User: My target is a DUF1579 family protein from an Acidobacteriota bacterium, possibly just one domain of it: MRMCSMNSLVAVGILTASFAAVGSAQQGPPKPAPEMAQMTYFEGSWTCSGKMSESPMGPAGAMKSTVAVRKDLNGHFQTGTIKGSMPNMPPFEGRFNSTYDAGTKQYLMMWVDNMGGWSQTASSGWKGDTLVYEGDSHMGAQTMKSRDTFTKSGAASMKHTWEMEMNGKWMPLGDETCSKK

The starting design is a 64-residue minibinder: MSLSFAVAWFGQQLDGLNEDDWERATSRRYFGKTDPADLTPEERAILDQVKALRAEYRRRKAAQ

The predicted pose of the binder on its target:
Amino acid sequence: MRMCSMNSLVAVGILTASFAAVGSAQQGPPKPAPEMAQMTYFEGSWTCSGKMSESPMGPAGAMKSTVAVRKDLNGHFQTGTIKGSMPNMPPFEGRFNSTYDAGTKQYLMMWVDNMGGWSQTASSGWKGDTLVYEGDSHMGAQTMKSRDTFTKSGAASMKHTWEMEMNGKWMPLGDETCSKK
Amino acid sequence: MSLSFAVAWFGQQLDGLNEDDWERATSRRYFGKTDPADLTPEERAILDQVKALRAEYRRRKAAQ
């Protein structure tokens, strides 16, 4: 219950004409969540080199990729394209969109690729120089938890490791270092 | 990196093995156990998860 006193211009408010003086003059499309500014580090073109790690899933293998990341959709999303290669594999292509979800207060990463895989992961943001996305990855009927860790090693260089959870234990599947062109 | 790309890389490496030979090779290489019957329950659980991923890879490849 709200009691309006005589002195209240009213607006304490909020709602109605609450915006008499100022707020109602704002026009134009909605602005992106300000938290997206924390992700501009990734914008640009990256070249990455690394490996699939040996694990119970199989042997190690060298891996190279290029990544292009940019603001899209009026800054509401970052979008990225990844092209990668490993010996004797068809070319790998993946795409992602990422954003900030105010409802959960998390950054979301939504991934799809040319092998039919997809994932949705979330992060609470940077902790120091480290950013961790965790969530479910999918291939057909199979779902496994995955975790991607990005660590700044300079303004234009970073490390990225990724893991899958198997039987309650995080198993490293690969790592790479990336530099911005 | 995505789960599907990782599974494709790992799946093609031993794609020619039947399930029993694959299981034995995997047990020996990654758990150090020539006989999969010697795997601990934890190792067996991990192997079974990998087996399920391999089965999905092979199903999708066969549908091509």

Where does it sit?

Model: It lies against a methionine-rich surface of strands and loops. The binder's first helix meets target M52, M86, M89, M115 and M139, its second follows the target loop from E54 to G58, and its third reaches M57, Q142 and M166. All structures and outcomes here are computed, so any statement about binding is a prediction from a modeled interface, not a measurement.

User: Take each candidate against the incumbent, the best design so far. What does E56K do in the binder's third helix?

Model: It ranks far lower. Binder E56 rests against target M139 and Q142, whereas with lysine the complex cannot be modeled reliably. The charge reversal may be responsible, but neither neighbor is charged, so the contacts leave the cause open. E56 stays.

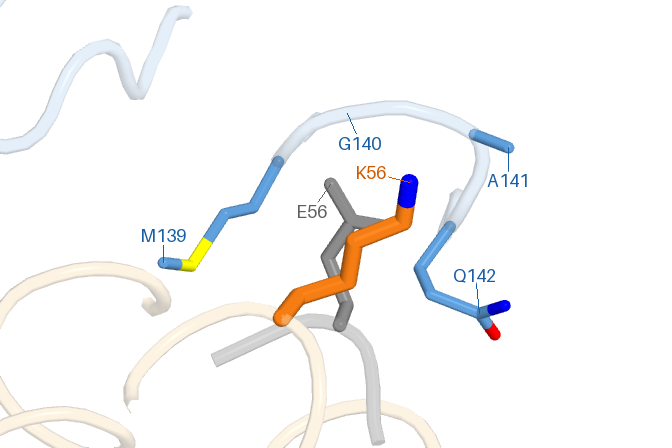
E56K near target M139, G140, A141 and Q142, with the old side chain gray, the new one orange and target residues blue. Here and below, any dashes link polar atoms that lie close in one sampled model; only those that persist from model to model count as bonds in the text.

User: What about L53H, in the same helix?

Model: It ranks about level with the incumbent, which stays. Leucine lies against target M57, Q142 and M144. With histidine the binder adopts another pose, where H53 meets target E54 and P56 through P59 and hydrogen bonds to the backbone of S55 and G58. The tie therefore says little about histidine's fit in the original spot.

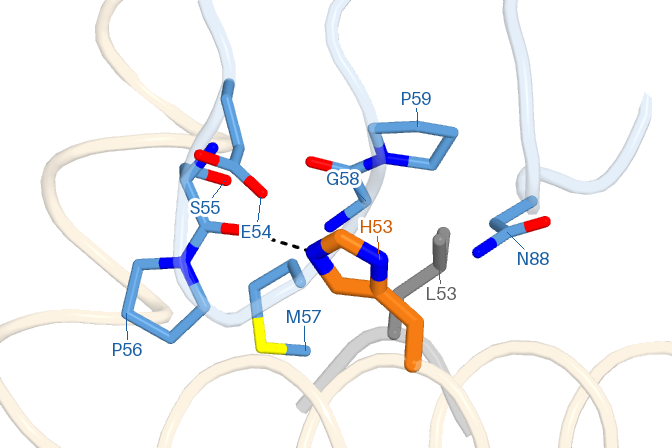
L53H with target E54 through P59 and N88, the old binder superimposed on the new pose.

User: And V7A, in the first helix?

Model: This replacement is predicted to be harmless, but brings no gain and is not kept. Valine touches target M139, which alanine hardly reaches, and binder S4 loses its hydrogen bond to the target's G117 backbone. The valine contact seems dispensable here.

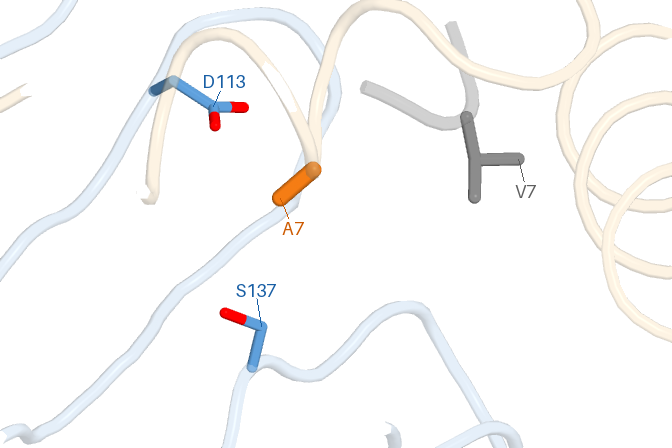
V7A with target D113 and S137, the old binder superimposed on the new pose.

User: How does F31I fare in the second helix?

Model: Predicted affinity holds about steady, so F31 remains. Its ring lies against target P56, which isoleucine only grazes. The salt bridge from binder R29 to target E54 also disappears, suggesting that neither contact is essential.

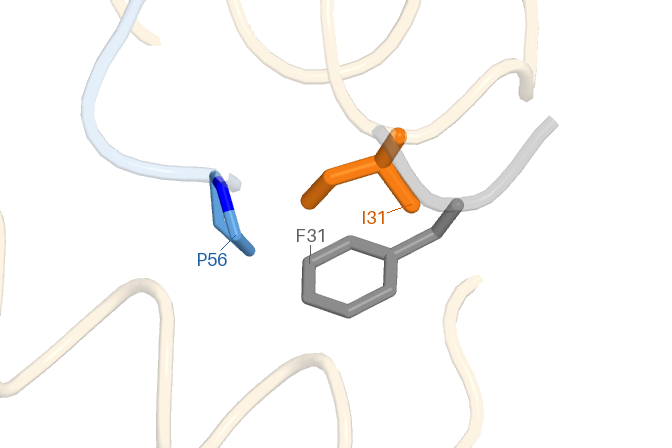
F31I beside target P56.

User: What happens with V50W, in the third helix?

Model: The ranking is essentially unchanged, and the incumbent stands. Valine contacts target P56, M57 and M166, and tryptophan adds S55 and L173. Elsewhere, contacts shift in both directions, with binder F10 trading target P59 for S55. Covering more surface brings no clear benefit.

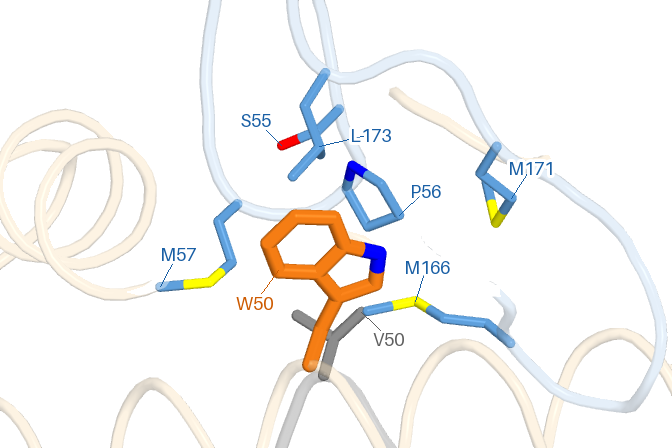
V50W among target S55, P56, M57, M166, M171 and L173.

User: What does F5Y do in the first helix?

Model: Predicted affinity rises sharply, making this candidate the incumbent. Like phenylalanine, tyrosine nestles among target M86, M89, F92 and M115, but it also hydrogen bonds to the M86 backbone. Its hydroxyl plausibly anchors the ring without sacrificing hydrophobic contact. Other changes may contribute: binder S2 gains target F92, although S4 loses its hydrogen bond to target D113.

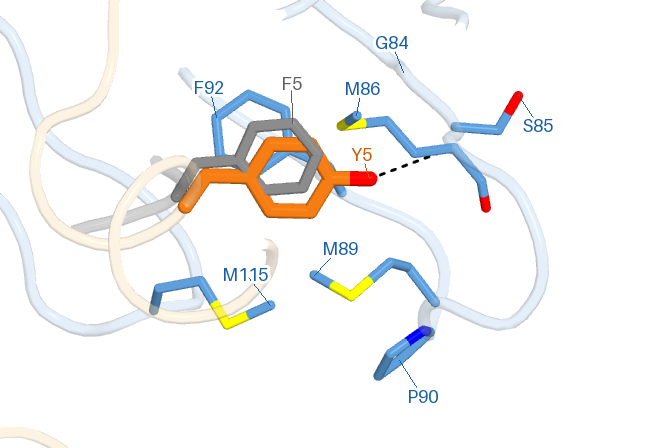
F5Y with target M86, M89, F92 and M115.

User: And F10Y, further along that helix?

Model: It ranks higher and is carried forward with F5Y. Phenylalanine touches target M52, M57, G58 and P59. Tyrosine gives up M52, keeps the rest and hydrogen bonds to the target's S53 backbone. Loops often leave backbone groups available for bonding, which may explain why a hydroxyl suits this spot.

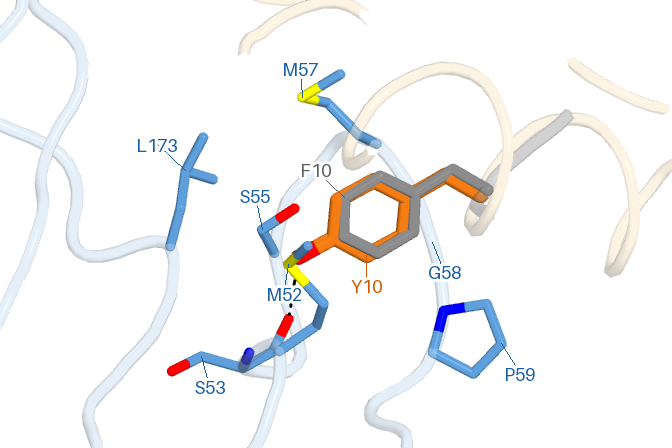
F10Y with target M52, S53, S55, M57, G58 and P59.

User: What about S2T, near the binder's N-terminus?

Model: The replacement is predicted to be harmful, so serine stays. Both residues touch target W111 and hydrogen bond to D113, but threonine loses F92 while pressing closer to D113. Its extra methyl may fit less comfortably beside these aromatic rings.

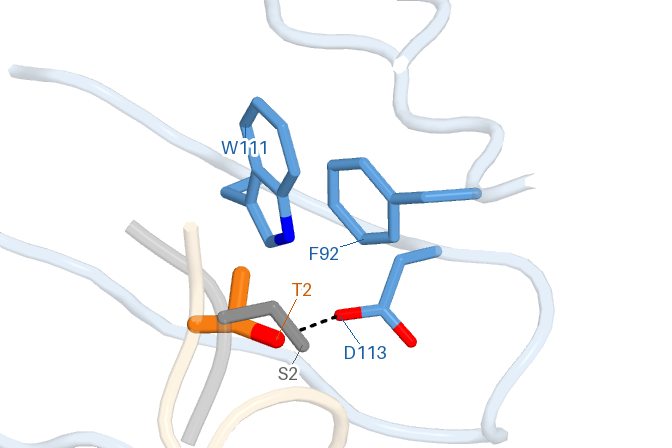
S2T beside target F92, W111 and D113.

User: How does V7T compare?

Model: It ranks lower and is dropped. In the incumbent, valine touches target M57 and M139, while threonine keeps only M139. Since alanine is tolerated in the starting design, the trouble may be a polar hydroxyl among methionines more than lost contact.

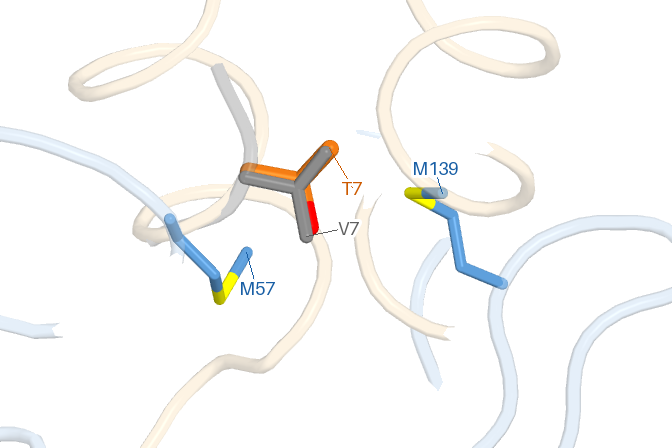
V7T with target M57 and M139.

User: And T26F, in the second helix?

Model: Predicted affinity falls steeply, and T26 is retained. Threonine only skims target P56, whereas phenylalanine rests against it. Meanwhile, binder V7, Q12 and L14 lose target M57, M89 and P59 respectively. The ring may disturb how the first helix sits, though that helix also gains contacts, so the explanation is uncertain.

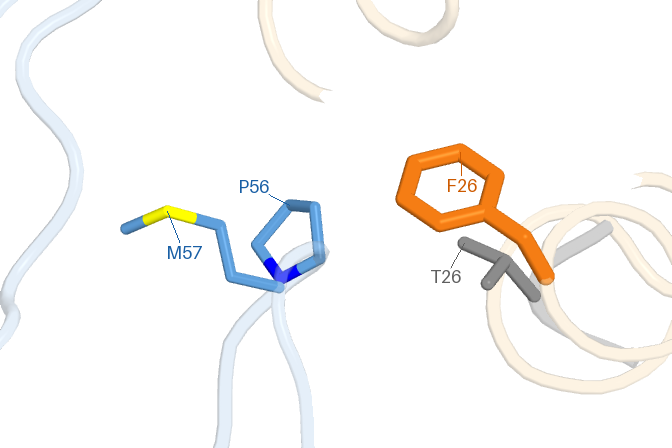
T26F near target P56 and M57.

User: What does Y10L do?

Model: This candidate ranks below the incumbent, so tyrosine stays. Leucine keeps target M57 but loses G58, P59 and the hydrogen bond to S53. Hydrophobicity alone seems a poor substitute for a ring that lies along the loop and bonds to it.

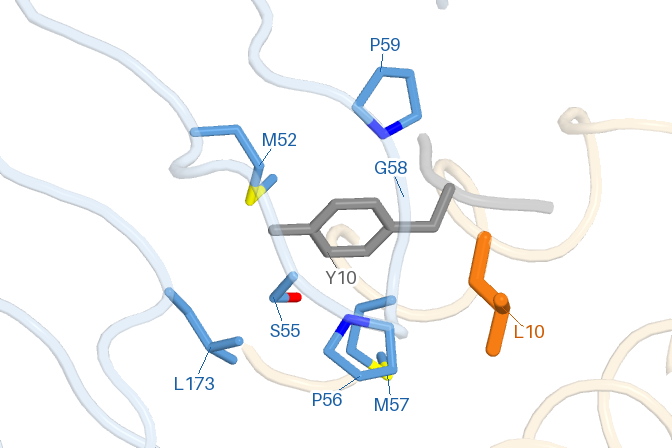
Y10L with target M52, S55 through P59 and L173.

User: What about R29D, in the second helix?

Model: It is predicted to be harmless, with no advantage to carry forward. Arginine forms a salt bridge with target E54, hydrogen bonds to the S55 backbone and touches G58. Aspartate makes only marginal contact with E54. As with F31I, the salt bridge appears expendable, perhaps because water competes for such charges.

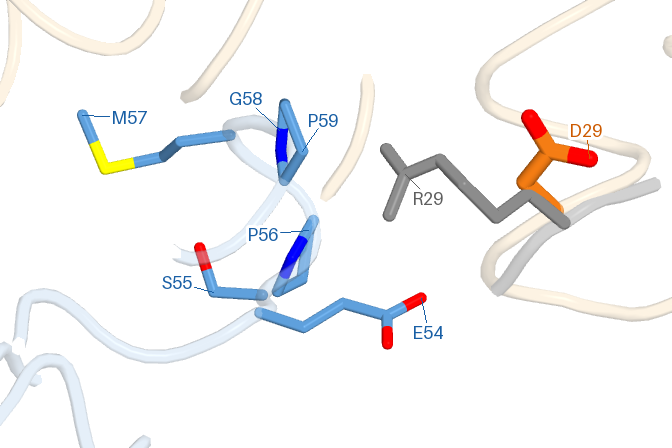
R29D beside the target loop from E54 to P59.

User: How does V50A fare?

Model: It is predicted to be helpful, and joins F5Y and F10Y in the incumbent. Alanine keeps target P56 and M57 while releasing M166. Binder Y10 gains contact with target M52 and S55, including a hydrogen bond to S55. The loop may settle better around that tyrosine, though the tolerance of tryptophan in the starting design argues against a simple size rule.

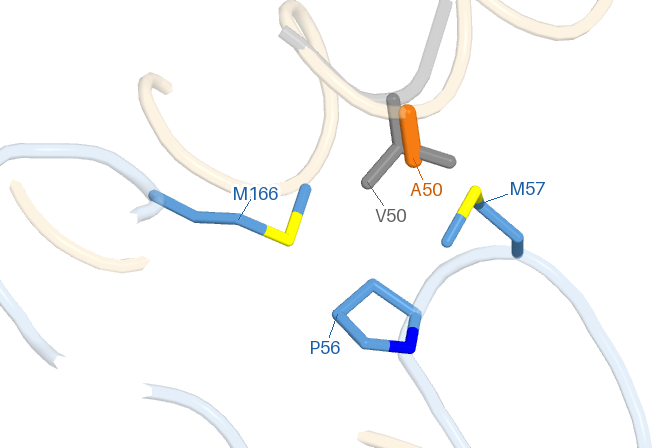
V50A with target P56, M57 and M166.

User: And Y10R?

Model: It ranks far lower and is discarded. Tyrosine now touches target M52, S55 and M57 through P59, with hydrogen bonds to S53 and S55. Arginine retains only M57, and binder Y5 also loses its bond to target M86. A flexible, charged side chain seems ill suited to this largely nonpolar patch.

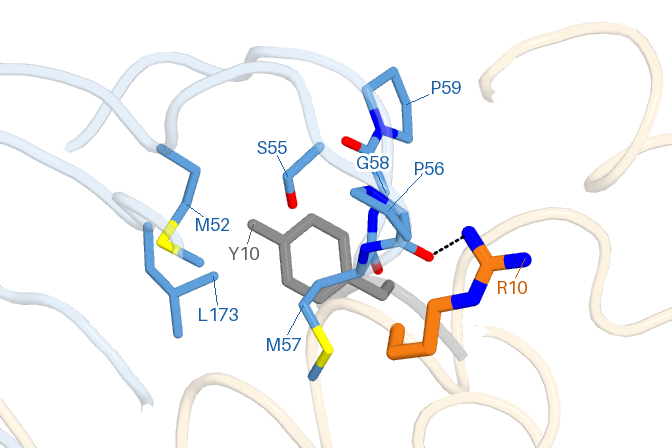
Y10R with target M52, S55 through P59 and L173.

User: What happens with L14I, in the first helix?

Model: Predicted affinity falls, so leucine is kept. It rests against target P59, while isoleucine loses that contact and merely brushes M57. Branching closer to the backbone probably puts the same bulk in a less useful place.

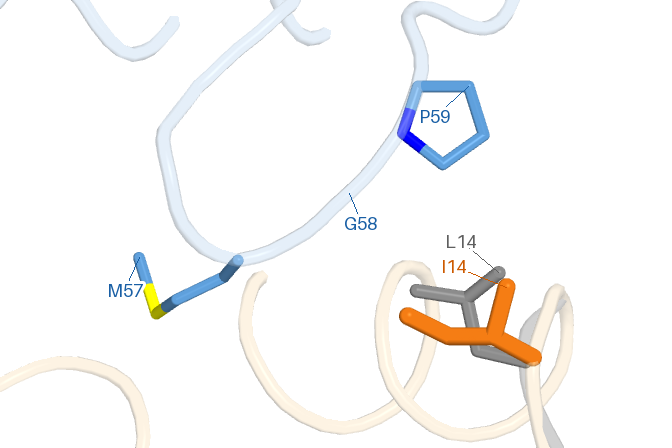
L14I near target M57, G58 and P59.

User: What about A50M?

Model: It is predicted to be very harmful, so alanine stays. Methionine keeps target P56 and M57 and regains M166, while binder S4 loses target M139 and binder R29 loses its bonds to E54 and S55. Yet R29D is tolerated, as is the larger tryptophan at position 50 in the starting design, so neither these contacts nor bulk fully explains the drop.

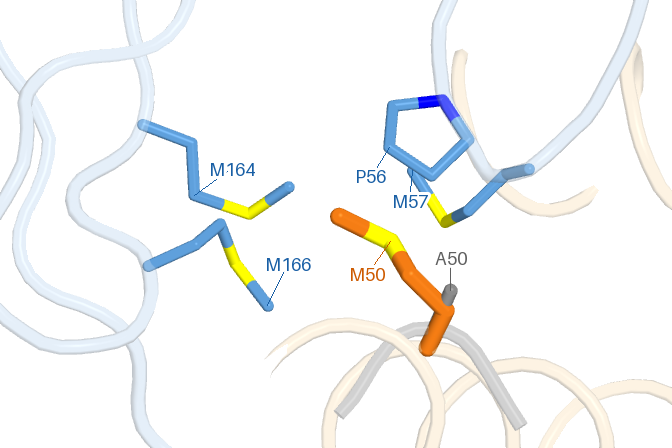
A50M with target P56, M57, M164 and M166.

User: Which design ranks highest overall?

Model: F5Y+F10Y+V50A, which ranks far higher than the start and has a confidently predicted interface: MSLSYAVAWYGQQLDGLNEDDWERATSRRYFGKTDPADLTPEERAILDQAKALRAEYRRRKAAQ

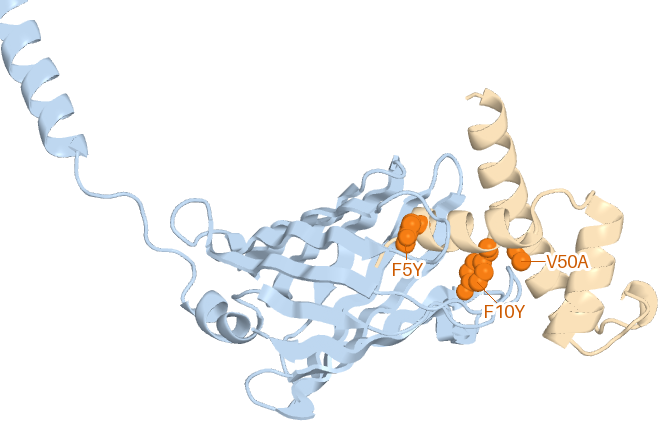
The whole final complex, with the target pale blue, the binder pale orange and side chains that differ from the start as orange spheres.

User: What does this target want from a binder?

Model: The predictions favor aromatic rings that both cover nonpolar surface and hydrogen bond to the target's backbone. Binder Y5 does this at target M86, and binder Y10 along the loop from M52 to P59. Binder L3 and W9 also make broad hydrophobic contact, though no replacement tests them.

Around that core, the predictions favor serine at binder position 2 beside target D113, a nonpolar residue at 7, leucine at 14 against target P59, alanine at 50 against target P56 and M57, and glutamate at 56. Binder positions 29 and 31 look more forgiving, and histidine at 53 ties only in a different pose.

They disfavor threonine at 2 or 7, leucine or arginine at 10, isoleucine at 14, phenylalanine at 26, methionine at 50 and lysine at 56. On this target, well-placed tyrosines are predicted to do more for binding than extra bulk.